The starting design was an antibody Fv that sat against flagellar protein FlbD from Solirubrobacterales, mainly through its heavy chain (HC), with a smaller contribution from its light chain (LC). All structures and binding outcomes described here were predicted computationally rather than measured.

Target sequence: MIELHKLSHEREPFRLNPDLVERVDASPDCHVTLTTGTRIAVCESVDEVIARIKAWRVEVLSEALRKSR

Starting design: VH: EVQLVESGGGLVQPGGSLRLSCAASGFTFSDYEMNWVRQAPGKGLEWVGEIDIPFFNGTTHYAESVKGRFTISRDDSKNSLYLQMNSLKTEDTAVYYCARPAASRTGGYSYLAGFDPWGQGTTVTVSS VL: DIVMTQTPLSLSVTPGQPASISCKSSQSLVDKNGVTLLNWVLQKPGQSPQRLIYEVSNRASGVPDRFSGSGSGTDFTLKISRVEAEDVGVYYCMQALSASTFGQGTKLEIK

Folding the sequences together gives this model.
């Protein structure tokens, strides 16, 4: 799970399964489009969302490689 | 063009009920939380409440002055926002606006920067 | 609840003269990323409210550069360098840090 923040006046955090992310784009604010068709406006930039997805996948793979030794 | 159009205002007696509607066009309504803001005659603006998108279960928040009496709902298939007002008081007399959160970008992050657009407003008068 | 307090509540200005409006918040409006979430809204006579300034000092699209915002933390100021007839209306400060709240409004009139 990655943590993102709603583009709302409360700026509420939420956790998202990165495997559900179909695309991330700005038009003009960052939207995360899920494989279900849902679009979520977030406070994070496109680059920050991508960086969090990458960091999560690196963390998961690193844990799996440690256990396989 | 981006538009919000309120309707359903009118004259109602204290203790009565009224339902307001807001029709949205020119943007993807389902992407945005939506807000109601009101303005009593000769007074300032007062935030009434908000409703989130269905992904977040349509969670609502209300100003204390209306909590328990007002209910915000939305129908994303109709690009419509609603305000159900029950147990109305004379203090609820106001012009009611629907409003979309506006975003800005600073340091690569997006932030809410007020509301844009606002609707034209619909007038609710609560009097005997 | 974040309380927003504006002064003055009414302001009468000769055309071409400057105007200044103060807004104070009951707590800091700075978020965890160092961004200050204070906005200004203008409601012209007979019109709906509209964005004027966001994040303390940034003008919304179409807002003349005679409007400027400043401040930090809890103390904010909106200035109009040369008031014009079209600037009449009610000016509100608004916080967007937690459950948006508005100041009482400042009515600007031309004398």
């Amino acid at each position: 799970m990655i943590e993102l923040h709603k583009l709302s006046h409360e700026r509420e955090p939420f956790r998202l399964n990165p495997d559900l992310v179909e695309r991330v784009d700005a038009s003009p604010d960052c939207h995360v489009t899920l494989t279900t068709g849902t679009r979520i406006a977030v406070c994070e930039s496109v680059d920050e969302v991508i960086a969090r997805i990458k960091a999560w996948r690196v963390e998961v793979l690193s844990e799996a490689l440690r256990k396989s030794r | 063009e981006v538009q919000l159009v309120e309707s359903g205002g009118g004259l109602v007696q204290p203790g009565g009920s009224l339902r307001l509607s807001c029709a949205a066009s020119g943007f993807t309504f389902s992407d945005y939380e939506m807000n109601w803001v009101r303005q009593a005659p000769g007074k300032g603006l007062e935030w009434v409440g908000e409703i989130d998108i269905p992904f977040f279960n349509g969670t609502t928040h209300y100003a204390e002055s209306v909590k328990g009496r007002f209910t915000i709902s939305r129908d994303d298939s109709k690009n419509s926002l609603y305000l159900q007002m029950n147990s109305l008081k004379t203090e609820d007399t106001a012009v009611y606006y629907c409003a979309r959160p506006a975003a800005s970008r600073t340091g690569g992050y997006s932030y809410l920067a007020g509301f844009d657009p606002w609707g034209q407003g619909t007038t609710v008068t609560v009097s005997s | 609840d974040i309380v927003m307090t504006q002064t003055p509540l009414s302001l009468s200005v000769t055309p071409g003269q400057p105007a200044s409006i103060s807004c104070k918040s009951s707590q800091s409006l700075v978020d965890k990323n160092g961004v200050t979430l204070l906005n200004w809204v203008l409601q012209k006579p007979g019109q709906s409210p509209q964005r004027l300034i966001y994040e303390v000092s940034n003008r919304a699209s179409g807002v003349p550069d005679r409007f400027s915002g400043s401040g930090s933390g809890t103390d904010f100021t909106l200035k109009i360098s040369r008031v014009e007839a079209e600037d009449v209306g009610v000016y509100y400060c608004m916080q967007a840090l937690s459950a948006s709240t508005f100041g009482q409004g400042t009515k600007l009139e031309i004398k």

Numbering is sequential along each chain; binder residues are marked HC or LC, and unmarked residues belong to FlbD. In CDR-H2, HC Phe55 and HC Phe56 covered a largely hydrophobic patch formed by Phe14, Leu34, Thr38 and Ile40. In CDR-H3, HC Leu112 lay along the loop from Leu7 to His9, and HC Ser110 made a main-chain hydrogen bond with Cys43. Salt bridges joined HC Asp31 to Arg39, HC Asp52 to Lys6, and LC Asp31 to Arg11. At each step, swaps were made in the best design so far, the incumbent, and judged against it.

## Step 1: HC Y109R

Introducing HC Y109R was predicted to improve binding. In CDR-H3, the tyrosine had rested against Glu44, whereas the arginine reached the helical residue Glu48 and formed a salt bridge. This pairing apparently outweighed the nearby positive charge of Arg52 and some lost packing elsewhere. The variant became the incumbent.

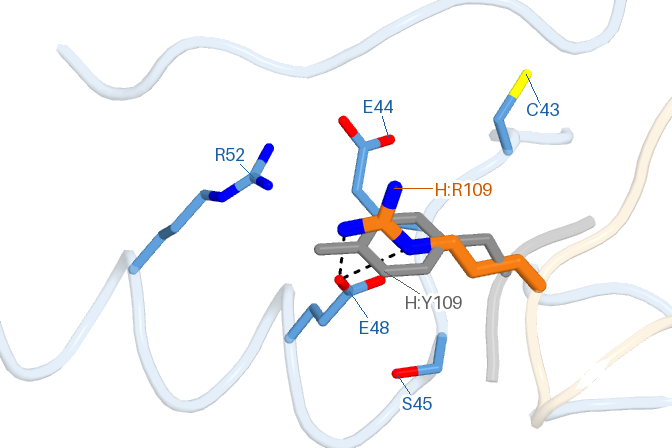
HC Y109R near Glu44, Glu48 and Arg52, with the old side chain in gray, the new one in orange and target residues in blue. In every panel, a dashed line is a polar contact in that particular model; the text follows the consensus of the predictions, so the two can differ.

## Step 2: HC F56D

For HC F56D, predicted affinity was about level. Contacts with Phe14 and Ile40 gave way to a salt bridge with Lys6, and HC Phe55 lost touch with Leu34. The new charge pair may have offset the lost hydrophobic packing. The incumbent kept its phenylalanine.

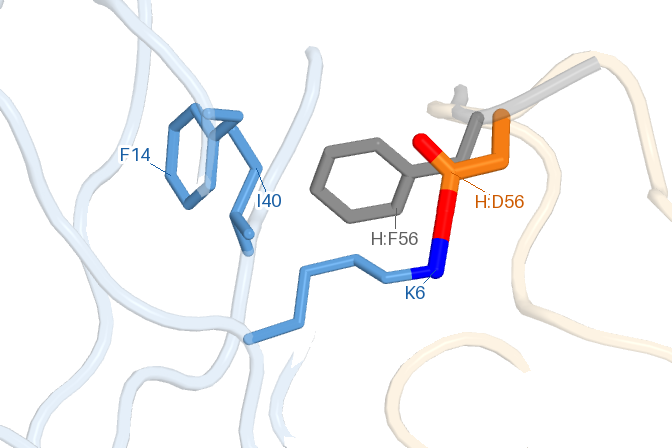
HC F56D beside Lys6, Phe14 and Ile40.

## Step 3: HC R105Q + LC D31T

In the HC R105Q + LC D31T variant, the modelled interaction was weakened. HC Arg105 had leaned on Pro28 and hydrogen-bonded to its backbone, while LC Asp31 had paired with Arg11. The variant could not be placed reliably on FlbD, and neither swap could be blamed alone. Both were dropped.

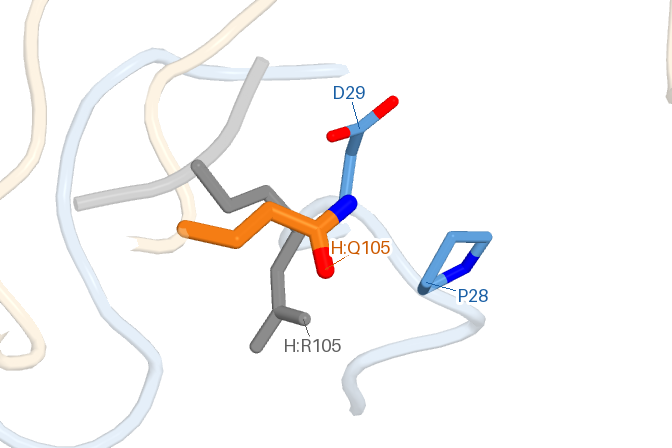
HC R105Q with Pro28 and Asp29.

## Step 4: HC S110R

With HC S110R introduced, binding was expected to weaken greatly. The serine had fitted against Leu7 and Asp29, hydrogen-bonding to the latter and to the Cys43 backbone. Arginine was probably too bulky for so close an approach, although no dependable binding mode emerged to confirm this. Serine was retained.

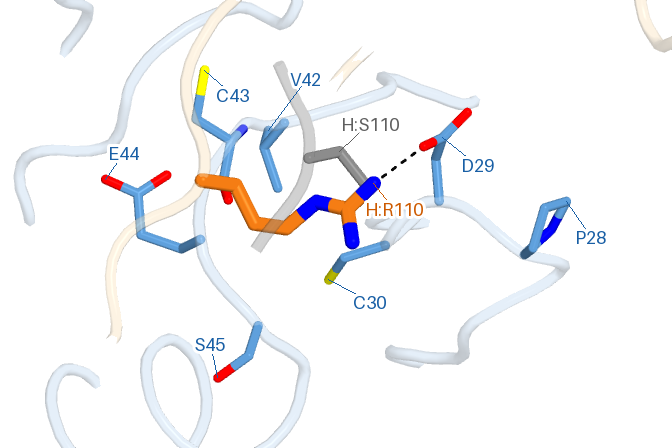
HC S110R among Asp29, Cys30, Cys43 and their neighbours.

## Step 5: LC A96Q

LC A96Q sent predicted affinity sharply up. The alanine in CDR-L3 had only grazed His9 and Arg11; with glutamine, the position formed a backbone hydrogen bond to Arg11. LC Ser98 also gained a hydrogen bond to Glu10, and HC Arg105 met Asp29, suggesting a better seating of the loops overall. This variant became the incumbent.

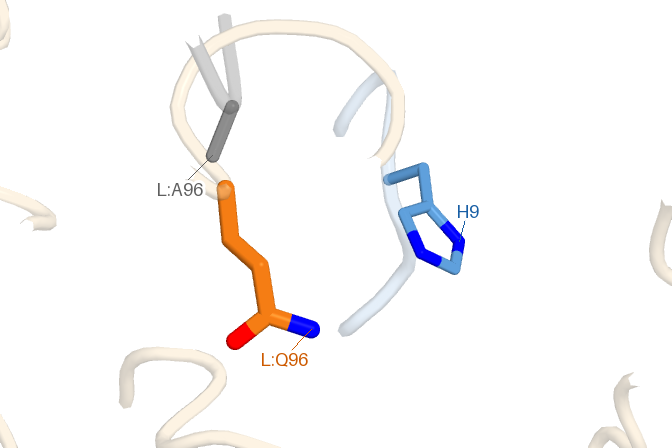
LC A96Q next to His9.

## Step 6: HC R109S + S110T

In the HC R109S + S110T variant, the computed interaction was much weaker, and its geometry was uncertain. Serine could not reproduce the salt bridge to Glu48, and the branched threonine may have crowded a site that bonded to the backbones of Cys30 and Cys43. These effects could not be separated, and the incumbent stood.

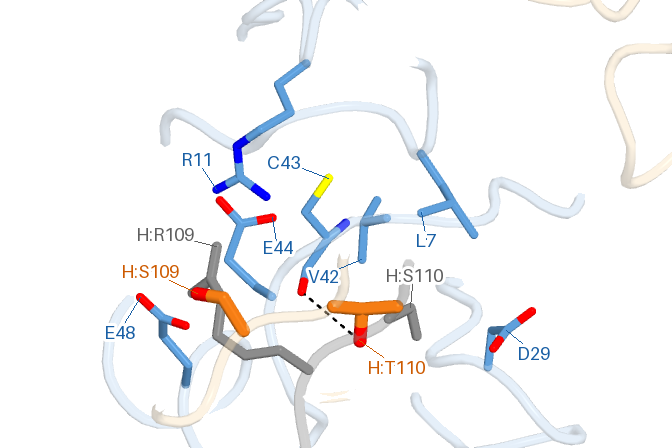
HC R109S + S110T with target residues including Leu7, Asp29, Cys43 and Glu48.

## Step 7: HC A103K + G108S

Introducing HC A103K + G108S was predicted to weaken binding substantially. The lysine added Leu7 and Ala41 to the alanine's contact with Asp29, while HC position 108 still only brushed Glu44 and Ser45. The local contacts did not explain the decline. Loss of the bond from LC Gln96 to Arg11, or of glycine's flexibility, may have contributed. Neither swap was kept.

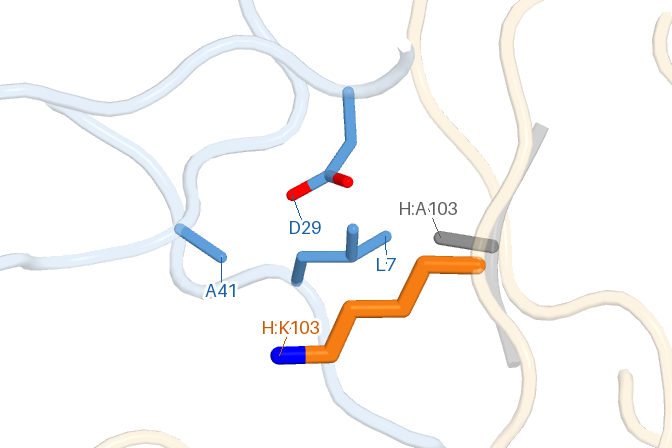
HC A103K beside Leu7, Asp29 and Ala41.

## Step 8: HC R109K

For HC R109K, predicted affinity fell steeply. Lysine preserved the salt bridge to Glu48 but not the packing against it, and LC Gln96 and LC Leu97 lost backbone hydrogen bonds to Arg11. Positive charge alone thus seemed insufficient; the reach and flat guanidinium group of arginine probably mattered too. Arginine stayed.

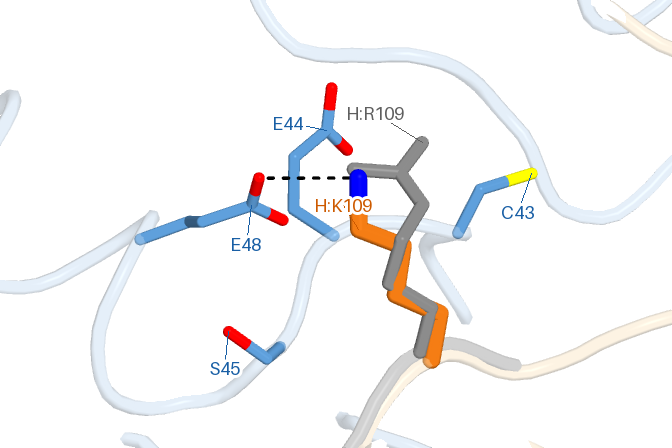
HC R109K near Cys43, Glu44, Ser45 and Glu48.

## Step 9: HC E50R

In the HC E50R variant, the modelled interaction was greatly weakened. Like the glutamate, the arginine hydrogen-bonded to His9, and it added a bond to Ser8 and a salt bridge to Glu12. However, it brought positive charge close to Lys6, and the binder shifted, losing CDR-H3 contacts at Ala26, Pro28 and Asp29. These costs apparently dominated, and the swap was discarded.

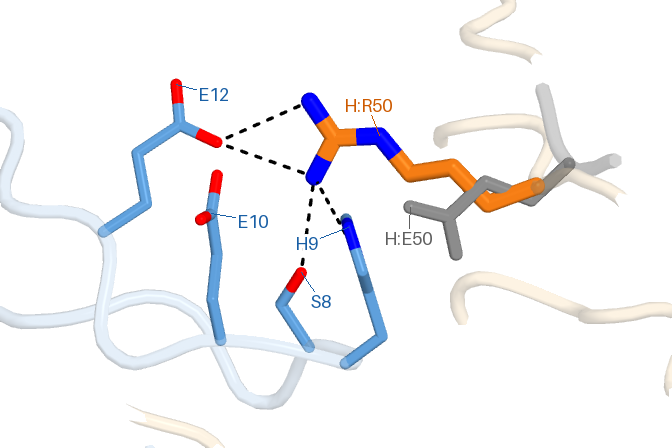
HC E50R with Ser8, His9, Glu10 and Glu12.

## Step 10: HC L112D

With HC L112D in place, binding was expected to be far weaker. Leucine had covered Leu7, Ser8 and His9, and burying a carboxylate there would probably carry a high desolvation cost. The variant's own contacts could not be assigned with confidence. Leucine was retained.

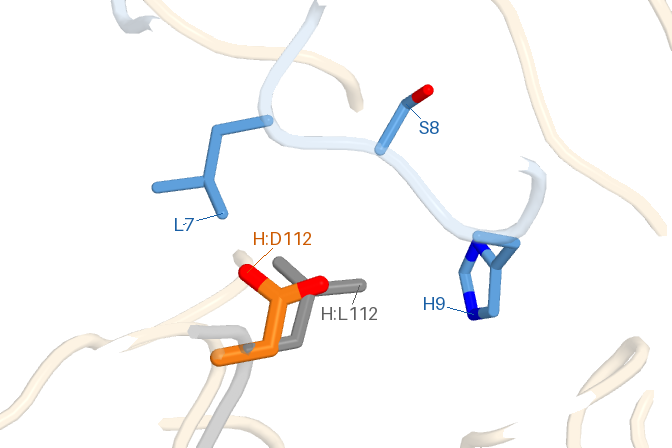
HC L112D, laid onto the incumbent's pose, beside Leu7, Ser8 and His9.

## Step 11: HC D31Y + A103N + L112M

HC D31Y + A103N + L112M lowered predicted affinity. Tyrosine still touched Arg39 but gave up the salt bridge, and methionine lacked the leucine's contact with Leu7. Asparagine reached Leu7 and hydrogen-bonded to Asp29. The losses seemed to exceed the gains, though no swap was isolated, and the set was dropped.

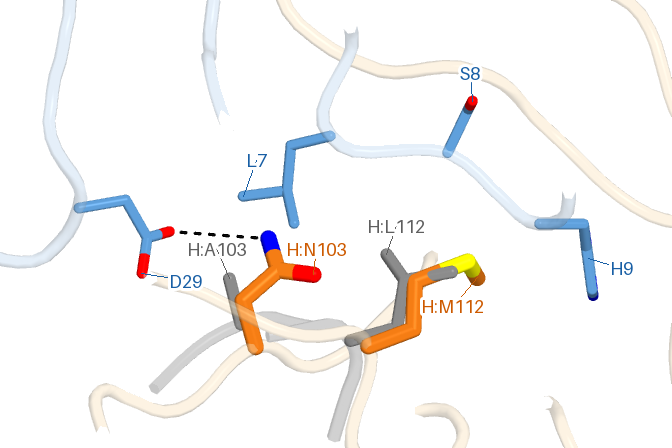
HC A103N + L112M with Leu7, Ser8, His9 and Asp29.

## Step 12: HC F115T

In the HC F115T variant, the computed interaction was severely weakened. The phenylalanine had pressed against His9, whereas threonine made no lasting contact with FlbD. Contacts at Ala26, Pro28 and Asp29 also disappeared, so the ring may have braced CDR-H3 as well. The incumbent was unchanged.

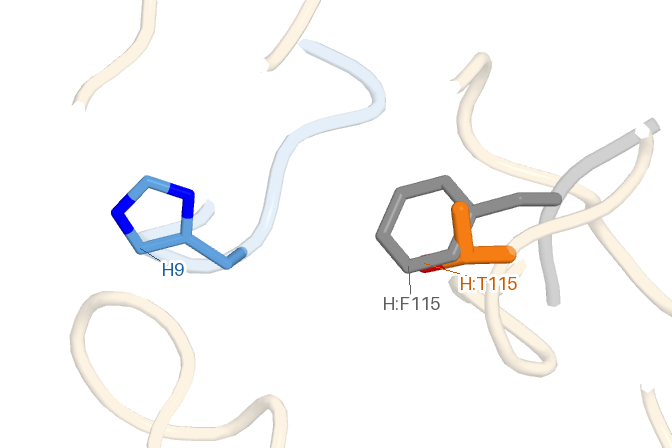
HC F115T and His9.

## Step 13: HC E33I

Introducing HC E33I was predicted to leave binding about the same. Both glutamate and isoleucine rested against Ser8, which suggested that this CDR-H1 contact did not depend on charge. The swap was not carried forward.

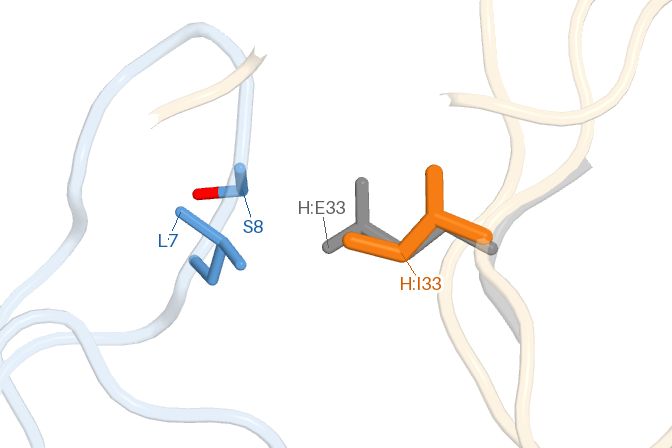
HC E33I beside Leu7 and Ser8.

## Step 14: HC N35S + R105I

For HC N35S + R105I, predicted affinity rose. Serine gave up a marginal contact with His9. Isoleucine stayed against Pro28 and Asp29 but lost the arginine's contact with Ala26 and its hydrogen bond to the Pro28 backbone. The contacts did not account for the gain, although a compact hydrophobic side chain might suit the proline ring. Both swaps entered the incumbent.

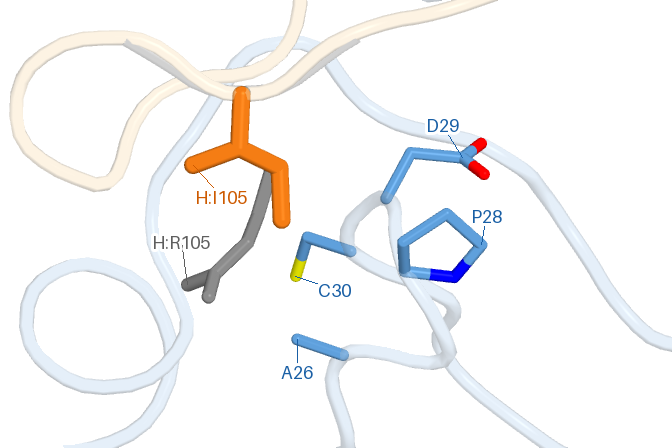
HC R105I near Ala26, Pro28, Asp29 and Cys30.

## Step 15: HC S35N + LC Q96E + LC S100P

In the HC S35N + LC Q96E + LC S100P variant, the modelled interaction was strengthened. LC Gln96 had by then only skimmed Arg11, whereas the glutamate lay against His9 and hydrogen-bonded to it. The proline also met His9, where serine had made no stable contact, and the restored HC Asn35 touched it lightly. HC Glu50 lost its packing there but kept its hydrogen bond. Fuller enclosure of the histidine plausibly explained the joint effect, and all three swaps were kept.

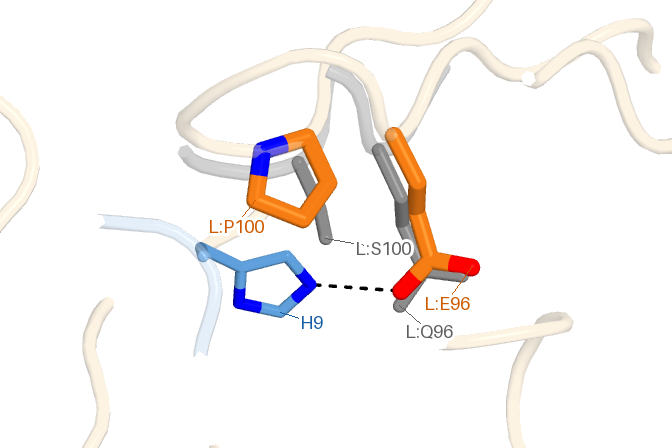
LC Q96E + S100P around His9.

## The resulting design and what FlbD favored

The design from step 15 was the best of the series, with a confidently modelled interface and far better predicted binding than the start. Its net changes were HC R105I + Y109R and LC A96E + S100P.

Final design: VH: EVQLVESGGGLVQPGGSLRLSCAASGFTFSDYEMNWVRQAPGKGLEWVGEIDIPFFNGTTHYAESVKGRFTISRDDSKNSLYLQMNSLKTEDTAVYYCARPAASITGGRSYLAGFDPWGQGTTVTVSS VL: DIVMTQTPLSLSVTPGQPASISCKSSQSLVDKNGVTLLNWVLQKPGQSPQRLIYEVSNRASGVPDRFSGSGSGTDFTLKISRVEAEDVGVYYCMQELSAPTFGQGTKLEIK

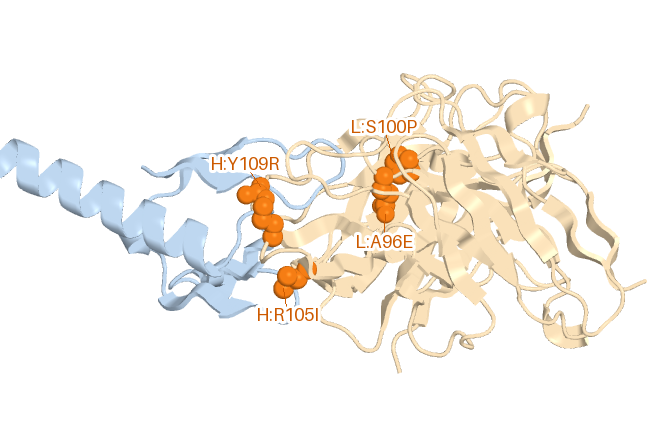
The final complex, with FlbD in pale blue, the binder in pale orange and side chains that differ from the start as orange spheres.

The predictions favored a binder that surrounded the target loop from Leu7 to His9. Hydrophobic HC Leu112 and aromatic HC Phe115 supplied packing, while HC Glu50 and LC Glu96 supplied hydrogen bonds to His9. At LC position 96, glutamine alone far outperformed alanine; glutamate there, LC Pro100 and HC Ile105 were favored only as parts of combinations. Elsewhere in CDR-H3, the preference was for a small serine at HC position 110, close to the target backbone, and specifically arginine at HC position 109, facing Glu48.

HC positions 33 and 56 each tolerated a marked change in chemistry. The predictions argued against bulk at HC position 110, negative charge at HC position 112, a small polar residue at HC position 115 and arginine at HC position 50, near Lys6. They also cautioned against adding local contacts at the expense of the way the other loops sat on FlbD.